# Shaping a minibinder against RaiA

The target is ribosome-associated translation inhibitor RaiA: MEDDLRLGGNIQLTGFRDIDSSSMIVLKKIIGNHAKRISELCEKMESLHVTLKPIHQREKSEKYEVHVKIVDNGKVYASEAIDRNLFVAVDDALKRIVSELD

The starting binder is: MTKIQKAALKIMEKLFKKMNDEDRKGAGLLFKTLMLEENIDGMTDKEVVKVLKKPLNVEYPDHKKIIDELDELIQ

Co-folded model of the target and the binder:
């Protein structure tokens, strides 16, 4: 099973293979809202890639690490965020990209 | 939104005032994301309830009560 998921608008997700369908619906909405904002701030958004890093499995560690990379007219912007809540980790990583562009 | 989805969001509001800052951030994000009408399109009542339960911890009595109320909506 491939660990890459391509969304419209030059958006790609990696590492979300094991995330349940209900969560994926919400994540796609969060990512889509930020992608619209990012695209408005970019000169030419060529790609937006969201990566969920493999989780270090320990019983007392329930953290998600999310990395975001965009390419805007050849220029690369990258961010990362860590949170116990996957939605927050994704949202925070994308907010940091918006902050770098704004 | 369906009648059940609206009821689920009202149940979550009961807990929102009692959440610590970390949990409130996650719940607020879910509220914002789900309240937009287009963002709920294509979600079943069970899917909405499942997502709303994600930030809740059954070990906390207040959270467990909310989890039970949400589960009753989709029985």
């Amino acid at each position: 099973m491939e660990d890459d998921l391509r969304l419209g608008g030059n958006i790609q997700l990696t590492g979300f293979r094991d995330i349940d369908s209900s969560s994926m619906i919400v994540l796609k909405k969060i990512i889509g809202n930020h992608a619209k904002r990012i695209s408005e701030l970019c000169e030419k958004m060529e790609s937006l890639h969201v990566t969920l890093k493999p989780i270090h499995q320990r019983e007392k560690s329930e953290k998600y690490e999310v990395h975001v990379k965009i390419v805007d007219n050849g220029k690369v912007y990258a961010s990362e965020a860590i949170d116990r809540n996957l939605f927050v980790a994704v949202d925070d990583a994308l907010k940091r990209i918006v902050s770098e562009l704004d | 939104m369906t009648k059940i989805q609206k009821a689920a969001l009202k149940i979550m509001e009961k807990l929102f005032k009692k959440m610590n800052d970390e949990d409130r951030k996650g719940a607020g994000l879910l509220f914002k994301t789900l309240m937009l009408e287009e963002n709920i399109d294509g979600m079943t009542d069970k899917e909405v309830v499942k997502v709303l339960k994600k930030p809740l911890n059954v070990e906390y009595p207040d959270h467990k009560k909310i989890i039970d109320e949400l589960d009753e909506l989709i029985q």

All structures and shifts in binding described here are computed, and none has been confirmed by measurement.

## The loop facing target K29

What does N39->D/D41->P/G42->I do in the binder's loop?

Result: The mutant is predicted to bind more tightly and becomes the incumbent. Position 39 still rests against target K29 but loses its backbone hydrogen bond, while 41 and 42 give up glancing contacts. Binder D23 gains a salt bridge to target R84, so the benefit may be indirect.

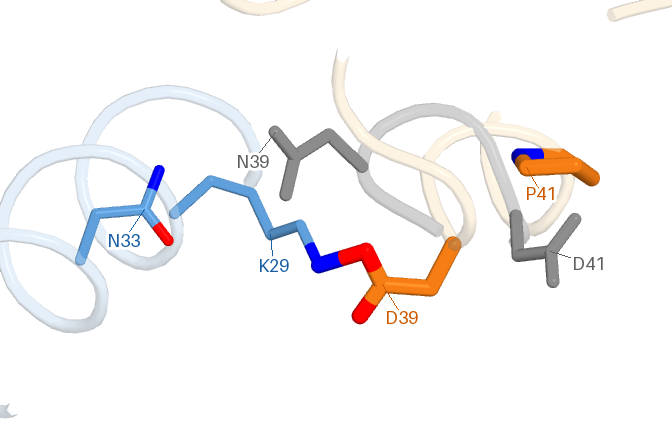
N39->D/D41->P beside target K29 and N33, with old side chains gray, new ones orange and target residues blue. In every panel, a dashed line is a polar contact in that particular model; the text follows the consensus of the predictions, so the two can differ.

How does D39->W/E47->P compare?

Result: It is far inferior by the score and is dropped. Binder D39 lay against target K29, and E47 against target S22; now no reliable complex emerges. Proline may disturb helix 3, or tryptophan may crowd the loop.

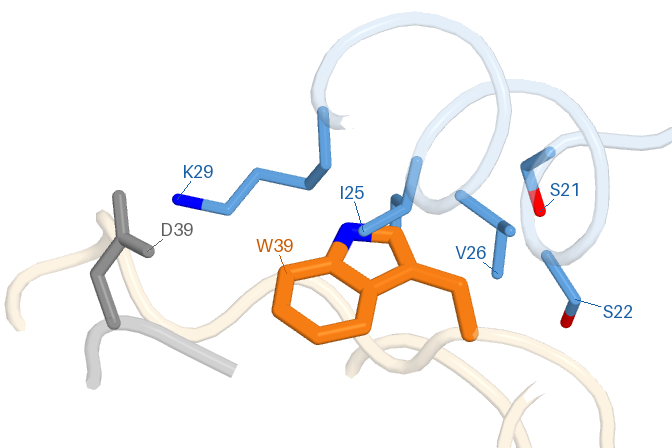
D39->W with target I25, V26 and K29.

## Helix 2 and its neighbours

What follows from E22->R/L29->Q/E47->Y?

Result: Predicted binding is much weaker, with no dependable placement. Binder E22 only grazed target R84 and E47 met target S22, but L29 nestled among target I30, F87, V88 and D91. Polar glutamine plausibly suits that largely hydrophobic patch poorly.

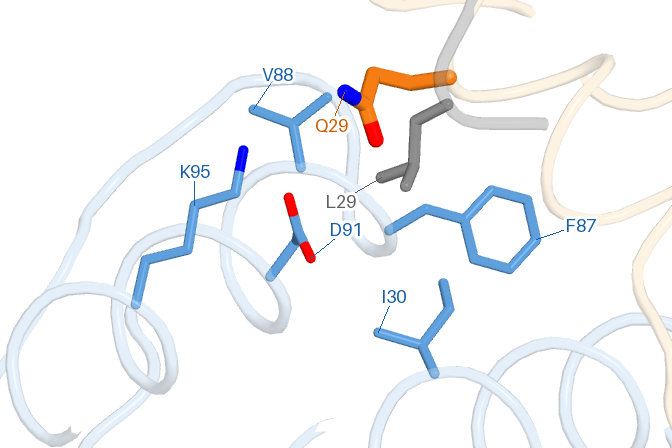
L29->Q among target I30, F87, V88 and D91.

What about two asparagines, D39->N/V48->N?

Result: The pair badly underperforms in silico, and its binding mode is unresolved. Binder D39 touched target K29, while V48, on helix 3, had no lasting target contact. These contacts do not explain so large a loss.

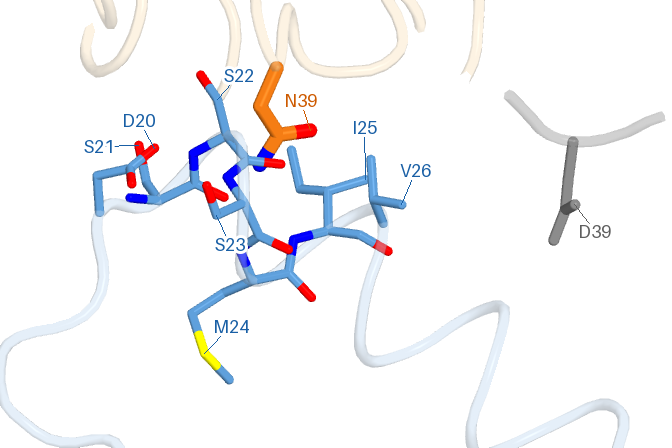
D39->N with target residues D20 through V26.

How does the hydrophobic set L30->I/E37->F/D39->L fare?

Result: It is a much poorer predicted binder, with no trustworthy pose. Binder L30 covered target V26 and F87, and both loop acids leaned on target K29. Phenylalanine cannot reproduce the hydrogen bond from E37 to target N33, one possible cost among several.

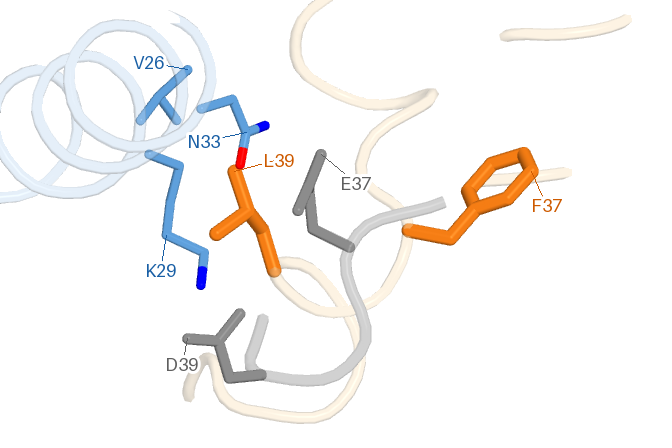
D39->L/E37->F near target V26, K29 and N33.

Where does K25->N/E37->Y land?

Result: It is expected to reduce affinity sharply, and its docking is uncertain. Binder K25 lay across target V88 and formed a salt bridge with target D92, which short, neutral asparagine cannot do. Tyrosine may also disrupt the contacts of binder E37 with target K29 and N33.

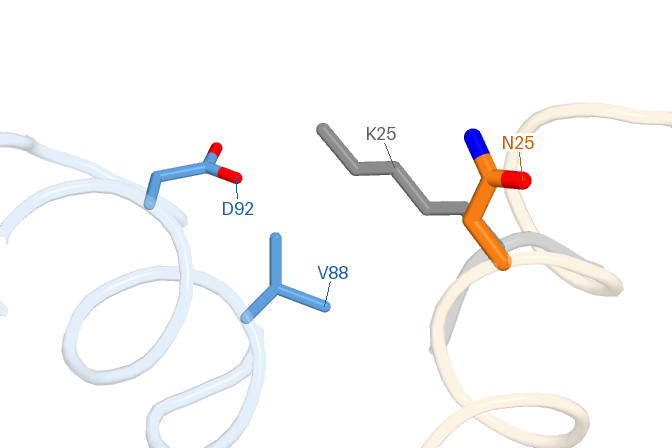
K25->N beside target V88 and D92.

And K25->M/G26->A/L30->F, all on helix 2?

Result: This mutant is far inferior by the score and cannot be placed reliably. Methionine lacks the charge that paired with target D92. Added bulk may also crowd the spots where binder G26 skimmed target N85 and V88, and L30 met target V26 and F87.

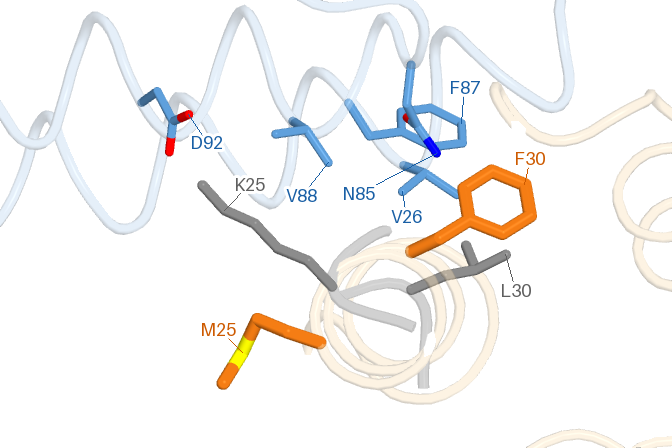
K25->M/L30->F with target V26, F87, V88 and D92.

What should we expect of K25->A/L29->K/V51->A?

Result: It is predicted to bind far more weakly, without a credible complex. The alanines remove the side chains that reached target V88 and D92 from position 25, and target S22, V26 and F87 from 51. Lysine at 29 could pair with target D91, but would probably bury charge among hydrophobic neighbours.

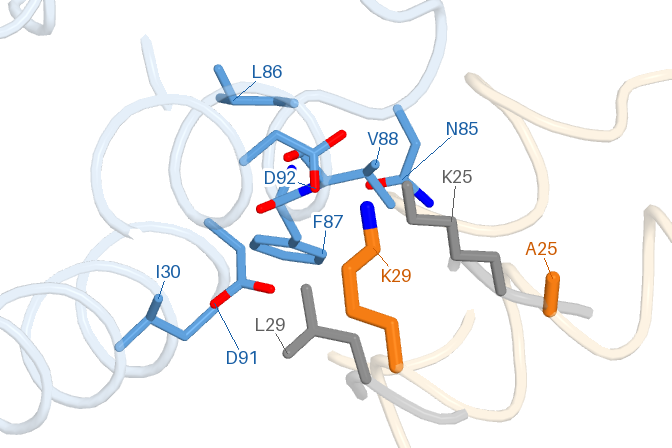
L29->K/K25->A with target I30, F87, V88, D91 and D92.

Which way does L29->Y/E37->S/K54->Q go?

Result: It underperforms heavily in silico, leaving the new contacts unknown. Tyrosine may be too large for the leucine's niche by target I30 and F87. Serine shortens the side chain that reached target N33, and glutamine forfeits the salt bridge to target D20.

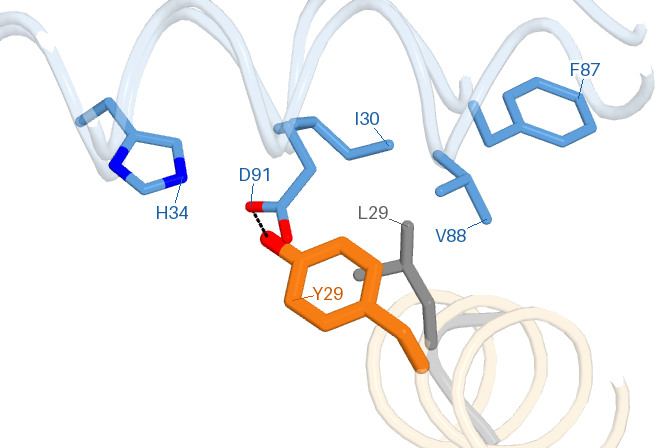
L29->Y among target I30, H34, F87, V88 and D91.

What comes of replacing two glutamates, E37->L/E47->Y?

Result: Expected affinity falls steeply, and no clear binding mode remains. Binder E37 contacted target K29 and N33, and E47 sat against target S22. Every mutant replacing E37 fares badly, suggesting that its polar contact matters, though it never changes alone.

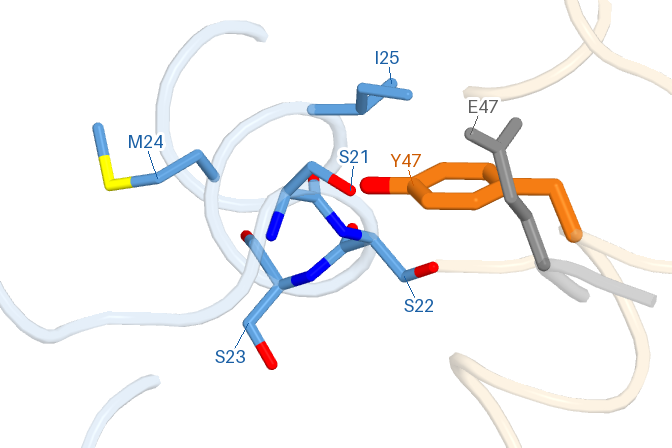
E47->Y beside target S21, S22 and I25.

How about D23->Q/T33->L/D39->Y?

Result: It is a poorer predicted binder, so the first mutant remains the incumbent. Binder Q23 loses the bridge to target R84, L33 trades target V26 and K29 for I30, and Y39 adds target I25. Binder E37 gains a bridge to target K29 and K54 reaches target F87, but L29 loses target I30 and V88. The gains may come at the expense of central packing.

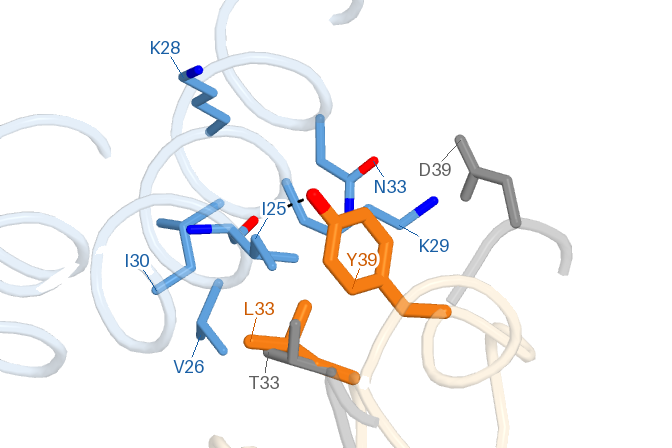
T33->L/D39->Y with target I25, V26, K29 and I30.

## Helix 3 and the surface around target F87

What does D39->N/P55->V/V58->K bring?

Result: It is predicted to bind far more tightly and becomes the incumbent. Where binder P55 grazed target N85, V55 sits against target S22 and F87. Binder K58 forms a salt bridge to target D20, taking over from K54, while N39 only brushes target K29.

The pose shifts: binder T33 gains a backbone hydrogen bond to target K29, L34 meets target V26 as M43 and V51 leave it, and V51 reaches target I25. Removing proline may regularize helix 3 and help lysine reach its partner, but the changes are not tested separately.

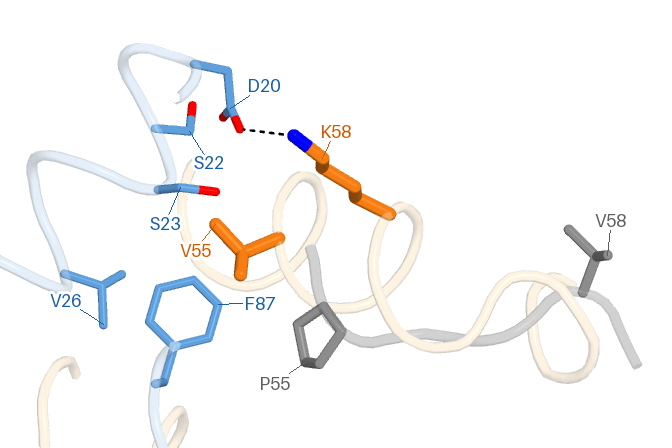
P55->V/V58->K with target D20, S22 and F87.

From there, how does G26->S/L30->F/E59->G perform?

Result: It is far inferior by the score, with no convincing placement. Binder L30 and E59 both lay against target F87, and G26 passed close to target N85 and V88. Enlarging 26 and 30 may again cause crowding, while glycine removes a contacting side chain and may loosen helix 3.

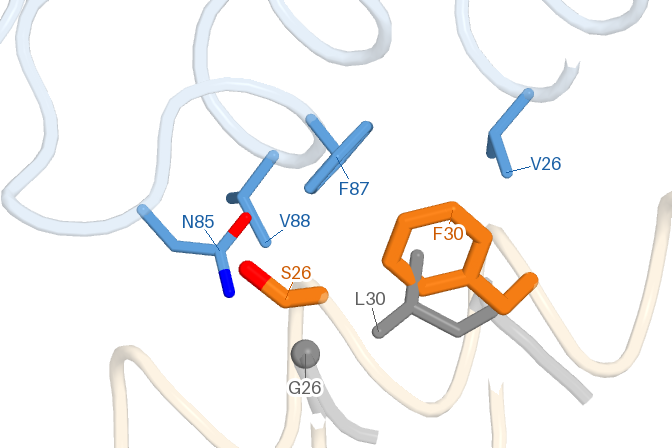
L30->F/G26->S near target V26, N85, F87 and V88.

What of the chemically similar swaps L34->F/E59->D?

Result: They are expected to reduce affinity greatly. Binder F34 keeps target V26, but the shorter D59 no longer reaches target F87. Binder T33 loses target V26, I30 and its hydrogen bond to K29. New contacts from binder E37 to target K29 and from M43 to target V26 apparently cannot compensate.

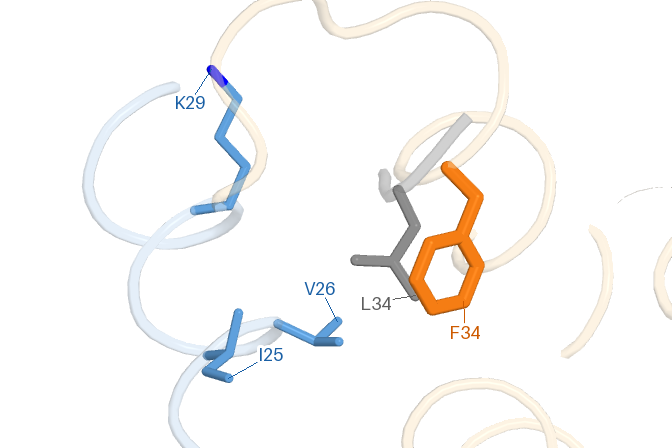
L34->F beside target I25, V26 and K29.

## The loops near target N85 and K29

What is the effect of P41->D/Y60->F/E72->K?

Result: Predicted binding is about unchanged, and the incumbent stays. Binder positions 41 and 72 have no stable target contact before or after. Binder F60 lacks the hydroxyl for a hydrogen bond to target N85, and T33 loses its bond to target K29, suggesting that neither bond is essential.

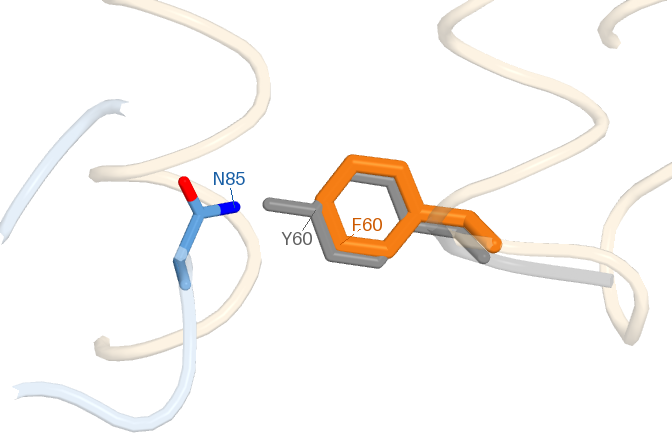
Y60->F beside target N85.

And what happens with P41->D/V48->N?

Result: It outperforms the incumbent in silico and is kept. Neither position had a stable contact; now binder D41 makes a backbone hydrogen bond to target K29, which N48 brushes. Binder T33 loses its own bond to that lysine, but L34 settles against it, and N39 hydrogen-bonds to target N33. Both changes appeared earlier in mutants that brought no gain, so their value probably depends on context.

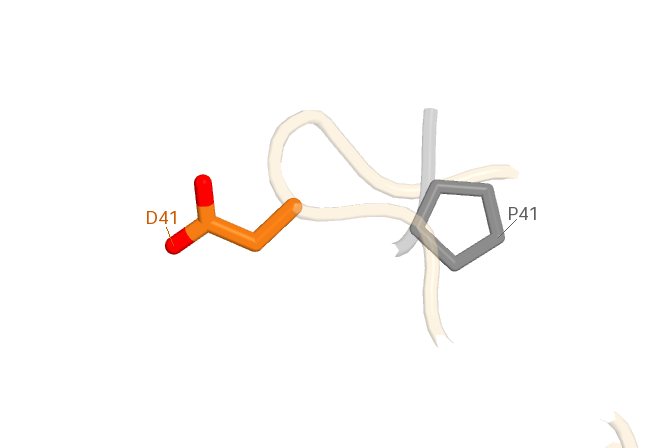
P41->D, with no target residue near enough to be drawn.

## The interface as a whole

The best design overall is a far better predicted binder than the start. With positions 39 and 41 restored, it differs by G42->I/V48->N/P55->V/V58->K.

Its sequence is: MTKIQKAALKIMEKLFKKMNDEDRKGAGLLFKTLMLEENIDIMTDKENVKVLKKVLNKEYPDHKKIIDELDELIQ

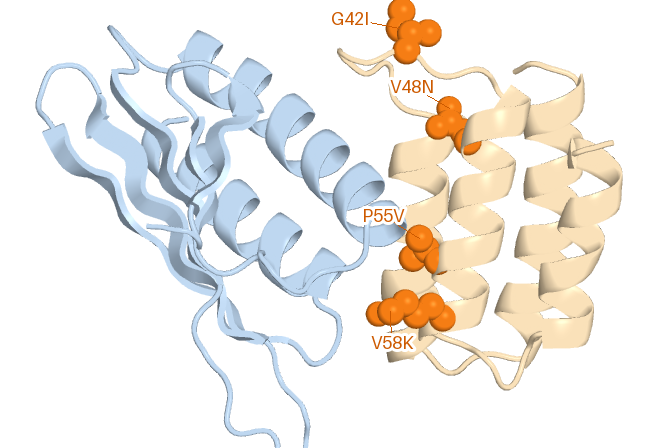
The final complex, with the target pale blue, the binder pale orange and side chains that differ from the start as orange spheres.

The predictions favor moderately sized, mostly aliphatic side chains over target I25, V26, I30, F87 and V88: binder L29, L30, T33 and L34 on helix 2, M43 in the loop, and V51 and V55 on helix 3. Around them, they favor lysines at binder 25 and 58 for target D92 and D20, and glutamate's reach at 59 for target F87. Polar loop residues, binder E37, N39 and D41, suit target K29 and N33.

They disfavor polar or aromatic replacements for binder L29, extra bulk at 26, 30 and 34, proline in helix 3, and the loss of K25, E37 or E59. Each of these warnings is an inference from changes made in combination.